# Changing a nanobody against a HotDog ACOT-type domain-containing protein

Target sequence: MPEQWYEPQLISTHICKTKDVGTHGNLFGGVMLAWLDEAGAALAAQVADTGRVVTRHISDISFTAPSRPGQIIKIYGKVIQIGTTSVKIAIEARRHSVYNGTQKSICQCVMTFVRIDGDGEPVPIAPHVHNKIKKEK

Starting nanobody, numbered sequentially along the chain: EVQLVESGGGLVQPGGSLRLSCAASGGTFDYLVSGWFRQAPGKEREFVAAILVRSGVAAYADSVKGRFTISADNSKNTAYLQMNSLKPEDTAVYYCAKLSYSYEYDWGQGTLVTVSS

Folding the sequences together gives this model.
């Protein structure tokens, strides 16, 4: 849907587990990065109609709040650009309160995914994808 | 049993450089992410840098961007943190952490970095 590509959409939901926090009590950069990458890749694959995407770049990453075991983490994504071989996605992790439904941003980034062929070489995003996006706007 | 061993910490003057290493032993080819964290005296542990091992894409805390570089050498099962232009506020115990594909987290014991004139 065109508006989903311009509005943040929920991609995945996680429960922060004791194992996700490590010995010193912080859900962290490694687990969060893995969650953001998986969510971004899934959205990029869906948008580009291909399972063959790889992460090329992460920019503007900001860790703004901690998370603790038991908290609900929701990952949102928004396509902000489709280039010749790439999809750029703004991604945000939010901590969701089960008590009142409020959310707090805990991590944000911008990720670029590239379509690749079977040999790992960048290939153009299919023209159909570009035309689909223009028509659905 | 996987063990992470950090090395390369020490005392360095402001403006200096150090390179930290984090070697993994005992079945290490399945990591999704390697990362570095630090804890200064009296402060909470904070994120420094992480790298997606497969793609080589890295993320950094704002306080270290442009000065620190994380890398991984999968042939040696080792992650590195190159720390340049060190400041007194970089003084901390630095911890290596790795996330496996089974979503299990391994931590090192830490290596002390002191930046002082």
């Amino acid at each position: 849907m065109p508006e989903q590509w311009y509005e943040p959409q929920l991609i995945s939901t996680h429960i922060c587990k004791t194992k996700d926090v490590g010995t010193h009590g912080n859900l962290f950069g490694g687990v969060m990065l893995a969650w953001l990458d998986e969510a971004g890749a899934a959205l990029a694959a869906q948008v580009a109609d291909t399972g063959r995407v790889v992460t090329r770049h992460i920019s503007d990453i900001s860790f703004t709040a901690p998370s603790r075991p038991g908290q609900i983490i929701k990952i949102y994504g928004k396509v902000i650009q489709i280039g010749t071989t790439s999809v750029k996605i703004a991604i945000e992790a939010r901590r969701h309160s089960v008590y009142n439904g409020t959310q707090k941003s805990i991590c944000q980034c911008v990720m670029t995914f590239v379509r690749i062929d079977g040999d790992g070489e960048p290939v153009p995003i299919a023209p159909h994808v570009h035309n689909k996006i223009k028509k659905e706007k | 049993e996987v063990q992470l061993v950090e090395s390369g910490g020490g005392l360095v003057q402001p403006g200096g450089s150090l390179r930290l290493s984090c070697a993994a032993s005992g079945g290490t080819f399945d990591y999704l992410v390697s990362g570095w964290f630090r804890q200064a005296p009296g402060k909470e542990r904070e994120f420094v840098a992480a790298i997606l091992v497969r793609s080589g894409v890295a993320a950094y805390a704002d306080s270290v961007k442009g000065r620190f570089t994380i890398s991984a050498d999968n042939s040696k099962n080792t992650a590195y943190l190159q720390m340049n232009s060190l400041k007194p506020e970089d003084t901390a115990v630095y911890y290596c952490a790795k996330l496996s594909y089974s979503y299990e987290y391994d931590w090192g014991q830490g290596t002390l970095v002191t930046v002082s004139s």

All structures and effects described here are computed predictions, not measurements.

## 1. L32R

L32R, in CDR1, is expected to leave affinity about the same. Leu32 has no stable contact with the target, whereas arginine reaches the target's Ala34 and forms salt bridges with Asp37 and Glu38. The cost of pulling charged groups out of water may cancel that attraction. The starting sequence remains the working design.

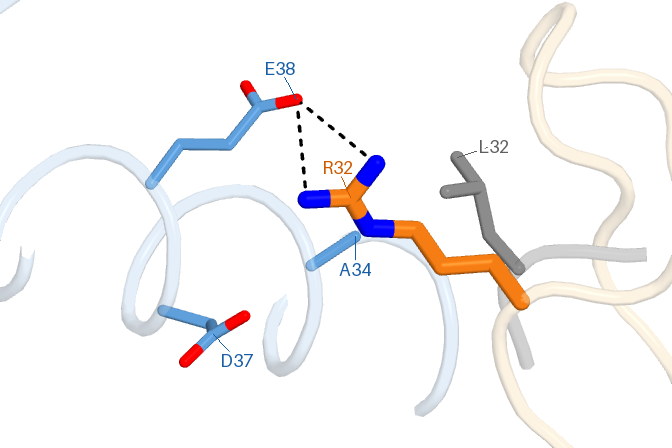
L32R beside target Ala34, Asp37 and Glu38, with the old side chain gray, the new one orange and target residues blue. The close-ups each come from a single predicted structure, whose polar contacts are dashed; some don't hold up in repeat predictions, and the text doesn't count them.

## 2. A97W

Affinity is predicted to rise with A97W, in CDR3. Ala97 makes no lasting contact, but tryptophan lies against the target's Phe28 and Gly30. Glycine has no side chain, which probably leaves room for the broad ring. The binder's Tyr105 also gains packing and a backbone hydrogen bond with Gly30, and its Leu52 meets target Ile58. This variant becomes the working design.

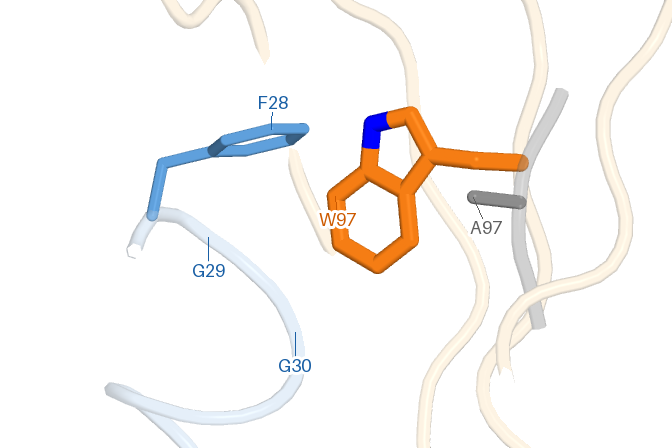
A97W with target Phe28, Gly29 and Gly30.

## 3. V33L

The CDR1 change V33L is expected to reduce affinity. Valine only grazes the target's Gly30, Leu33 and Ala34, and leucine sits more firmly against the latter two. However, the binder's Tyr105 loses its hold on Gly30, and its Tyr103 leaves target Val31. The local gain seems to come at the expense of CDR3, and Val33 stays.

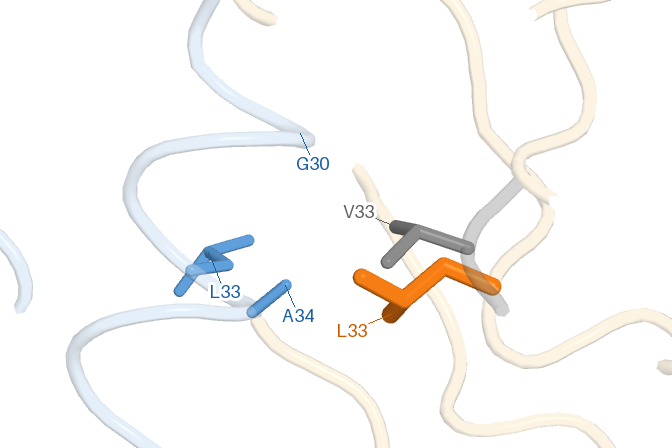
V33L with target Gly30, Leu33 and Ala34.

## 4. L99V

Shortening a CDR3 side chain with L99V lowers predicted affinity. Leucine rests on the target's Val31, while valine touches both Val31 and Gly30. Yet the binder's Tyr103 again parts from Val31, and its Tyr105 from Gly30. Leucine's length may help keep the neighboring residues seated, and it is retained.

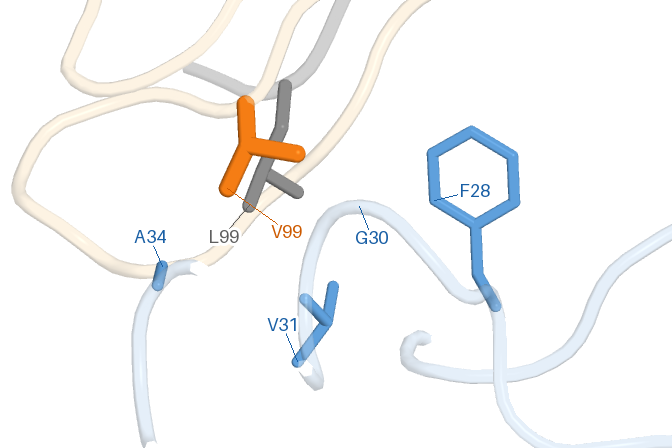
L99V with target Phe28, Gly30, Val31 and Ala34.

## 5. Y103T

Y103T, also in CDR3, is expected to reduce affinity sharply. Tyrosine covers Val31, Ala34 and Trp35 on a target helix and hydrogen-bonds to Glu38. With threonine, no reliable binding arrangement emerges, probably because so short a side chain cannot span that surface. The change is dropped.

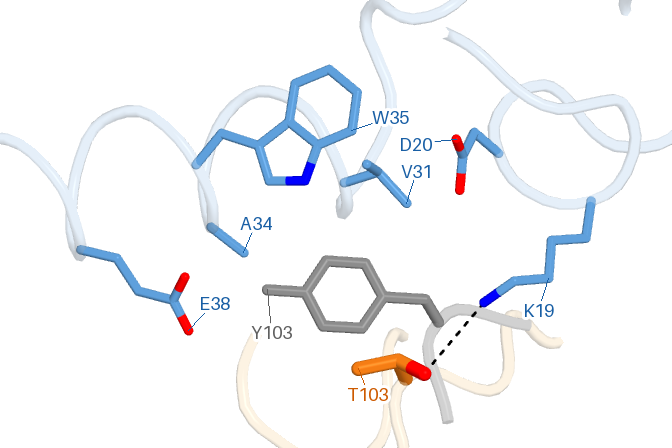
Y103T with target Lys19, Asp20, Val31, Ala34, Trp35 and Glu38.

## 6. V33I/Y105T

Together, V33I in CDR1 and Y105T in CDR3 are expected to enhance affinity. Isoleucine settles against the target's Leu33 and Ala34, which valine only brushed. Threonine gives up Tyr105's packing on target Asp20, Gly30 and Val31, along with its backbone hydrogen bonds to the latter two.

Elsewhere, the binder's Phe47 gains target Ile61, its Leu52 trades Asp37 for Thr55, and its Tyr103 loses Val31 and Trp35. Better nonpolar packing may outweigh the losses, but neither change can be credited alone. Both enter the working design.

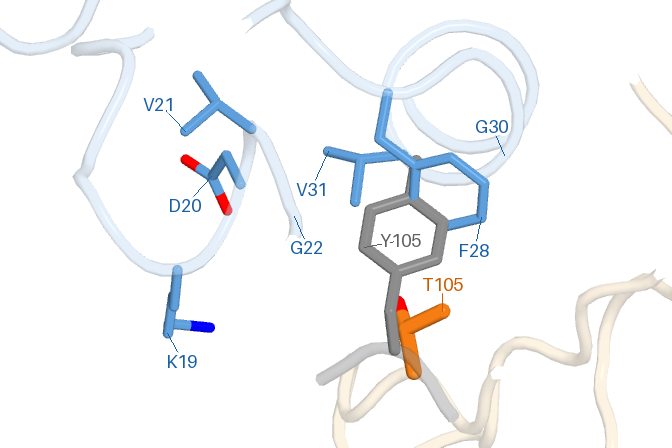
Y105T with target Lys19, Asp20, Val21, Gly22, Phe28, Gly30 and Val31.

## 7. L99S

A large drop in affinity is predicted for L99S. Leucine supplies a nonpolar partner for the target's Val31, and with the small, polar serine the complex can no longer be modelled with confidence. Since even valine falls short here, both size and hydrophobicity appear to matter. Leu99 stays.

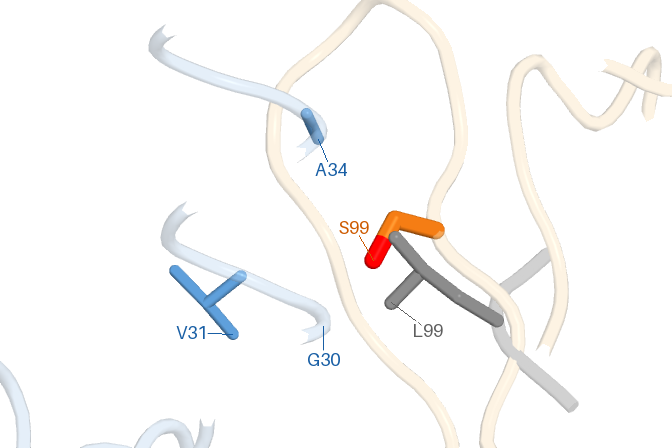
L99S with target Gly30, Val31 and Ala34.

## 8. L32Y

L32Y is expected to enhance affinity. Leucine now just skims the target's Ala34, whereas tyrosine lies against it and hydrogen-bonds to Asp37. The binder's Tyr103 also regains Val31 and Trp35 and packs against Glu38. Unlike the earlier arginine, tyrosine offers a polar partner without a charge to desolvate, which may explain the difference, although the surrounding sequence has changed too. Tyr32 is carried forward.

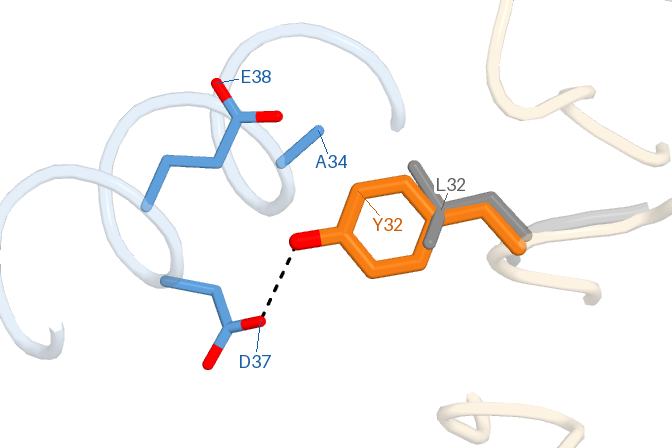
L32Y with target Ala34, Asp37 and Glu38.

## 9. A58S

Predicted affinity hardly moves with A58S, in CDR2. Alanine and serine both have only marginal contact with the target's Ile58, so the added hydroxyl apparently finds nothing to engage. The working design keeps alanine.

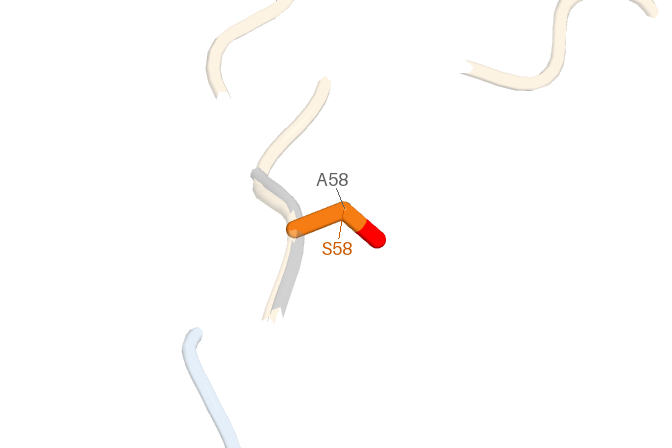
A58S, with no target residue close enough to be drawn.

## 10. A59V/Y103G

Pairing A59V in CDR2 with Y103G is expected to reduce affinity greatly. Valine extends alanine's contact with target Ile58 to Leu33 and Ile61. Glycine, though, abandons Val31, Ala34, Trp35 and Glu38 and merely brushes Lys19. Given the Y103T result, the missing tyrosine is the likelier cause, and valine's own effect remains unknown. Neither change is kept.

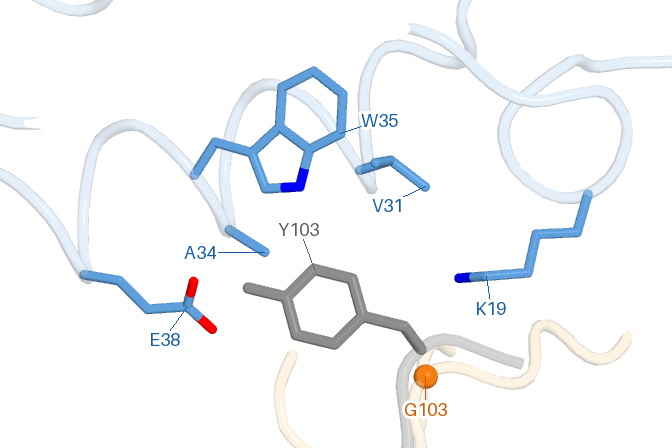
Y103G with target Lys19, Val31, Ala34, Trp35 and Glu38.

## 11. A50W/L52P

The CDR2 pair A50W/L52P brings a steep fall in predicted affinity. Ala50 scarcely reaches the target's Leu33, while tryptophan presses on Leu33, Ile58 and Met111. Proline retains Leu52's contact with target Thr55 but loses Ile58.

The whole nanobody shifts: its Tyr32 leaves Ala34 and Asp37 to hydrogen-bond with Thr55, and its Ile33 comes away from target Leu33. Tryptophan's bulk, proline's rigid backbone or both could be responsible. The pair is discarded.

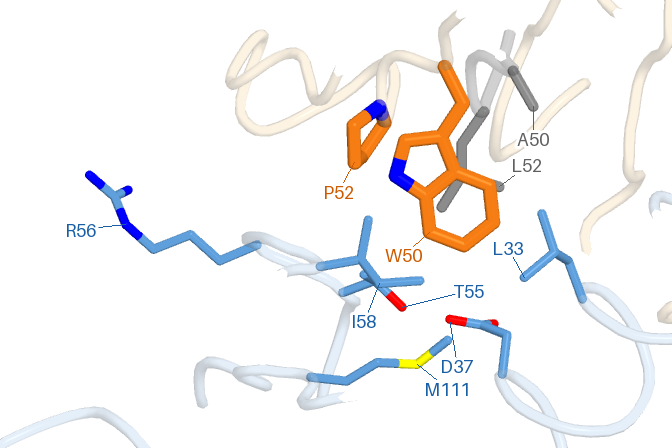
A50W/L52P with target Leu33, Asp37, Thr55, Arg56, Ile58 and Met111.

## 12. L99E

L99E is expected to reduce affinity severely. Leucine's contact with target Val31 gives way to a complex with no dependable predicted arrangement. Glutamate is long enough, but it would put a charge against a nonpolar patch, which likely makes it a poor substitute. The working design is unchanged.

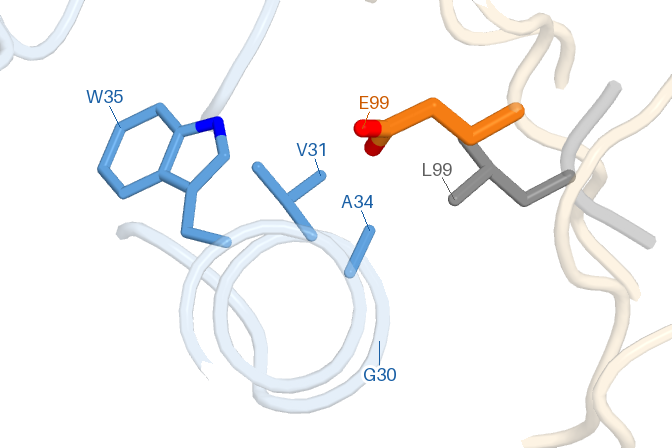
L99E with target Gly30, Val31, Ala34 and Trp35.

## 13. A50Y/S102N

Much weaker binding is predicted for A50Y/S102N. Tyr50 contacts the target's Leu33, Ile58 and Ile61, well beyond alanine's light touch on Leu33. In CDR3, Ser102 has no stable partner and asparagine only grazes target Lys19, while the binder's Tyr103 gains a hydrogen bond to the backbone of Ala34.

These contacts do not explain the loss. Crowding at position 50 is plausible, but neither aromatic residue is tested there alone. Both changes are left behind.

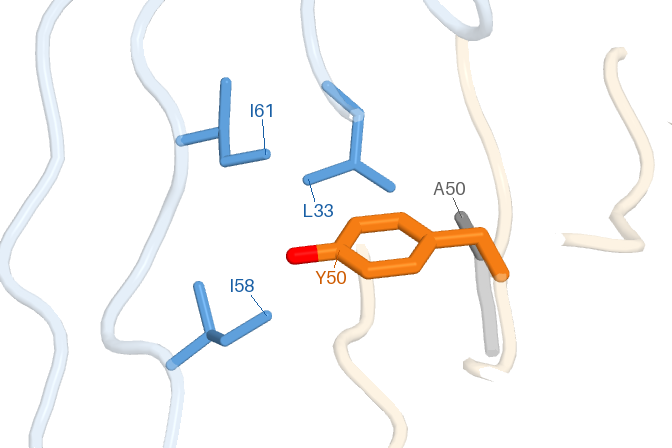
A50Y with target Leu33, Ile58 and Ile61.

## 14. L99V/Y103S

The combination L99V/Y103S is expected to reduce affinity. Valine again adds target Gly30 to leucine's contact with Val31, but serine keeps none of tyrosine's interactions with the helix. The binder's Tyr95 and Trp97 pick up target His24 and Gly29, respectively. The loss is milder than with Y103T alone, for reasons the contacts leave unclear. Leu99 and Tyr103 remain.

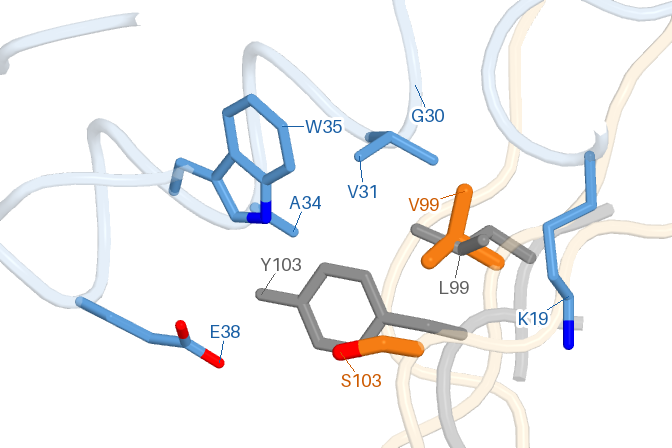
L99V/Y103S with target Lys19, Gly30, Val31, Ala34, Trp35 and Glu38.

## 15. Y103V

With Y103V, predicted affinity falls a long way. Valine makes only glancing contact with target Lys19, in place of tyrosine's packing from Val31 to Glu38 and its hydrogen bond. A small hydrophobic side chain thus seems no substitute for the long, hydroxyl-tipped ring, and the change is rejected.

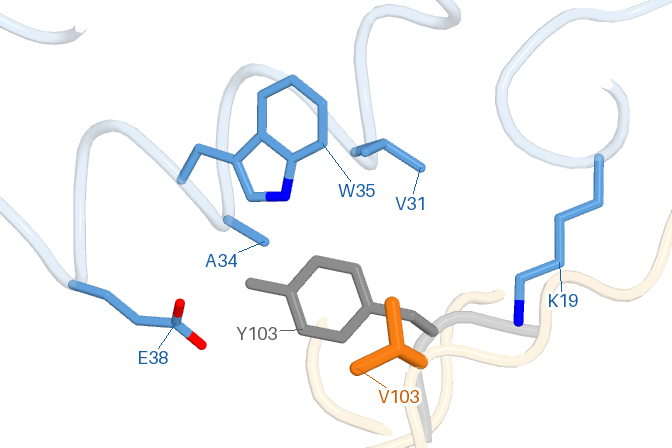
Y103V with target Lys19, Val31, Ala34, Trp35 and Glu38.

## 16. I33L

I33L is expected to have little effect on affinity. Both side chains lie against the target's Leu33 and Ala34, and the binder's Leu52 regains Asp37. The earlier penalty for leucine here came with lost Tyr105 contacts, and that tyrosine is now gone, so the fit probably depends on the neighbors. Ile33 is retained.

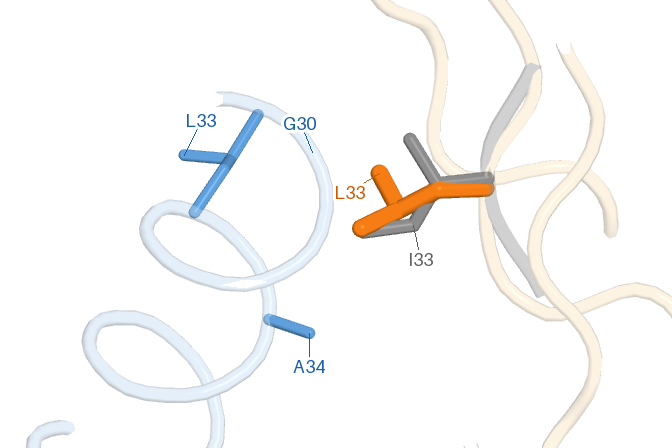
I33L with target Gly30, Leu33 and Ala34.

## The resulting design

The best design is variant 8, which carries L32Y/V33I/A97W/Y105T. Its interface is modelled with confidence, and its predicted affinity is far above that of the starting nanobody.

Final sequence: EVQLVESGGGLVQPGGSLRLSCAASGGTFDYYISGWFRQAPGKEREFVAAILVRSGVAAYADSVKGRFTISADNSKNTAYLQMNSLKPEDTAVYYCWKLSYSYETDWGQGTLVTVSS

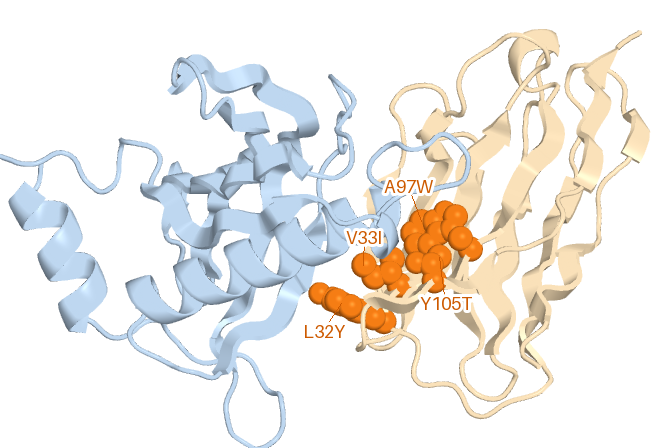
The final complex, with the target pale blue, the binder pale orange and side chains that differ from the start shown as orange spheres.

## What this target wants from a binder

The predictions favor broad, mostly nonpolar coverage of the target helix from Gly30 to Glu38, with neutral hydrogen-bonding groups for its acidic residues. On the binder, that means Leu99 against Val31, Tyr103 across Val31, Ala34 and Trp35 to Glu38, and Tyr32 reaching over Ala34 to Asp37. Isoleucine or leucine suits binder position 33 when position 105 is threonine.

Beside the helix, the predictions favor a large ring at binder position 97 against target Phe28 and Gly30, with binder Thr105 and Trp107 also meeting Phe28. In the final model, the binder's Leu52, Val57 and Ala59 line the target strand from Thr55 to Ile58. Its framework Phe47 covers Ile61 and Phe63, while Gln39 and Arg45 engage His24. Most of these supporting positions are untested individually.

The predictions argue against small residues at binder position 103 and against shorter, polar or acidic ones at 99. Large aromatics at 50 and proline at 52 are also suspect, though they appear only in paired changes. Extra contacts, even salt bridges, do not by themselves raise predicted affinity, so each change must be weighed against what it displaces.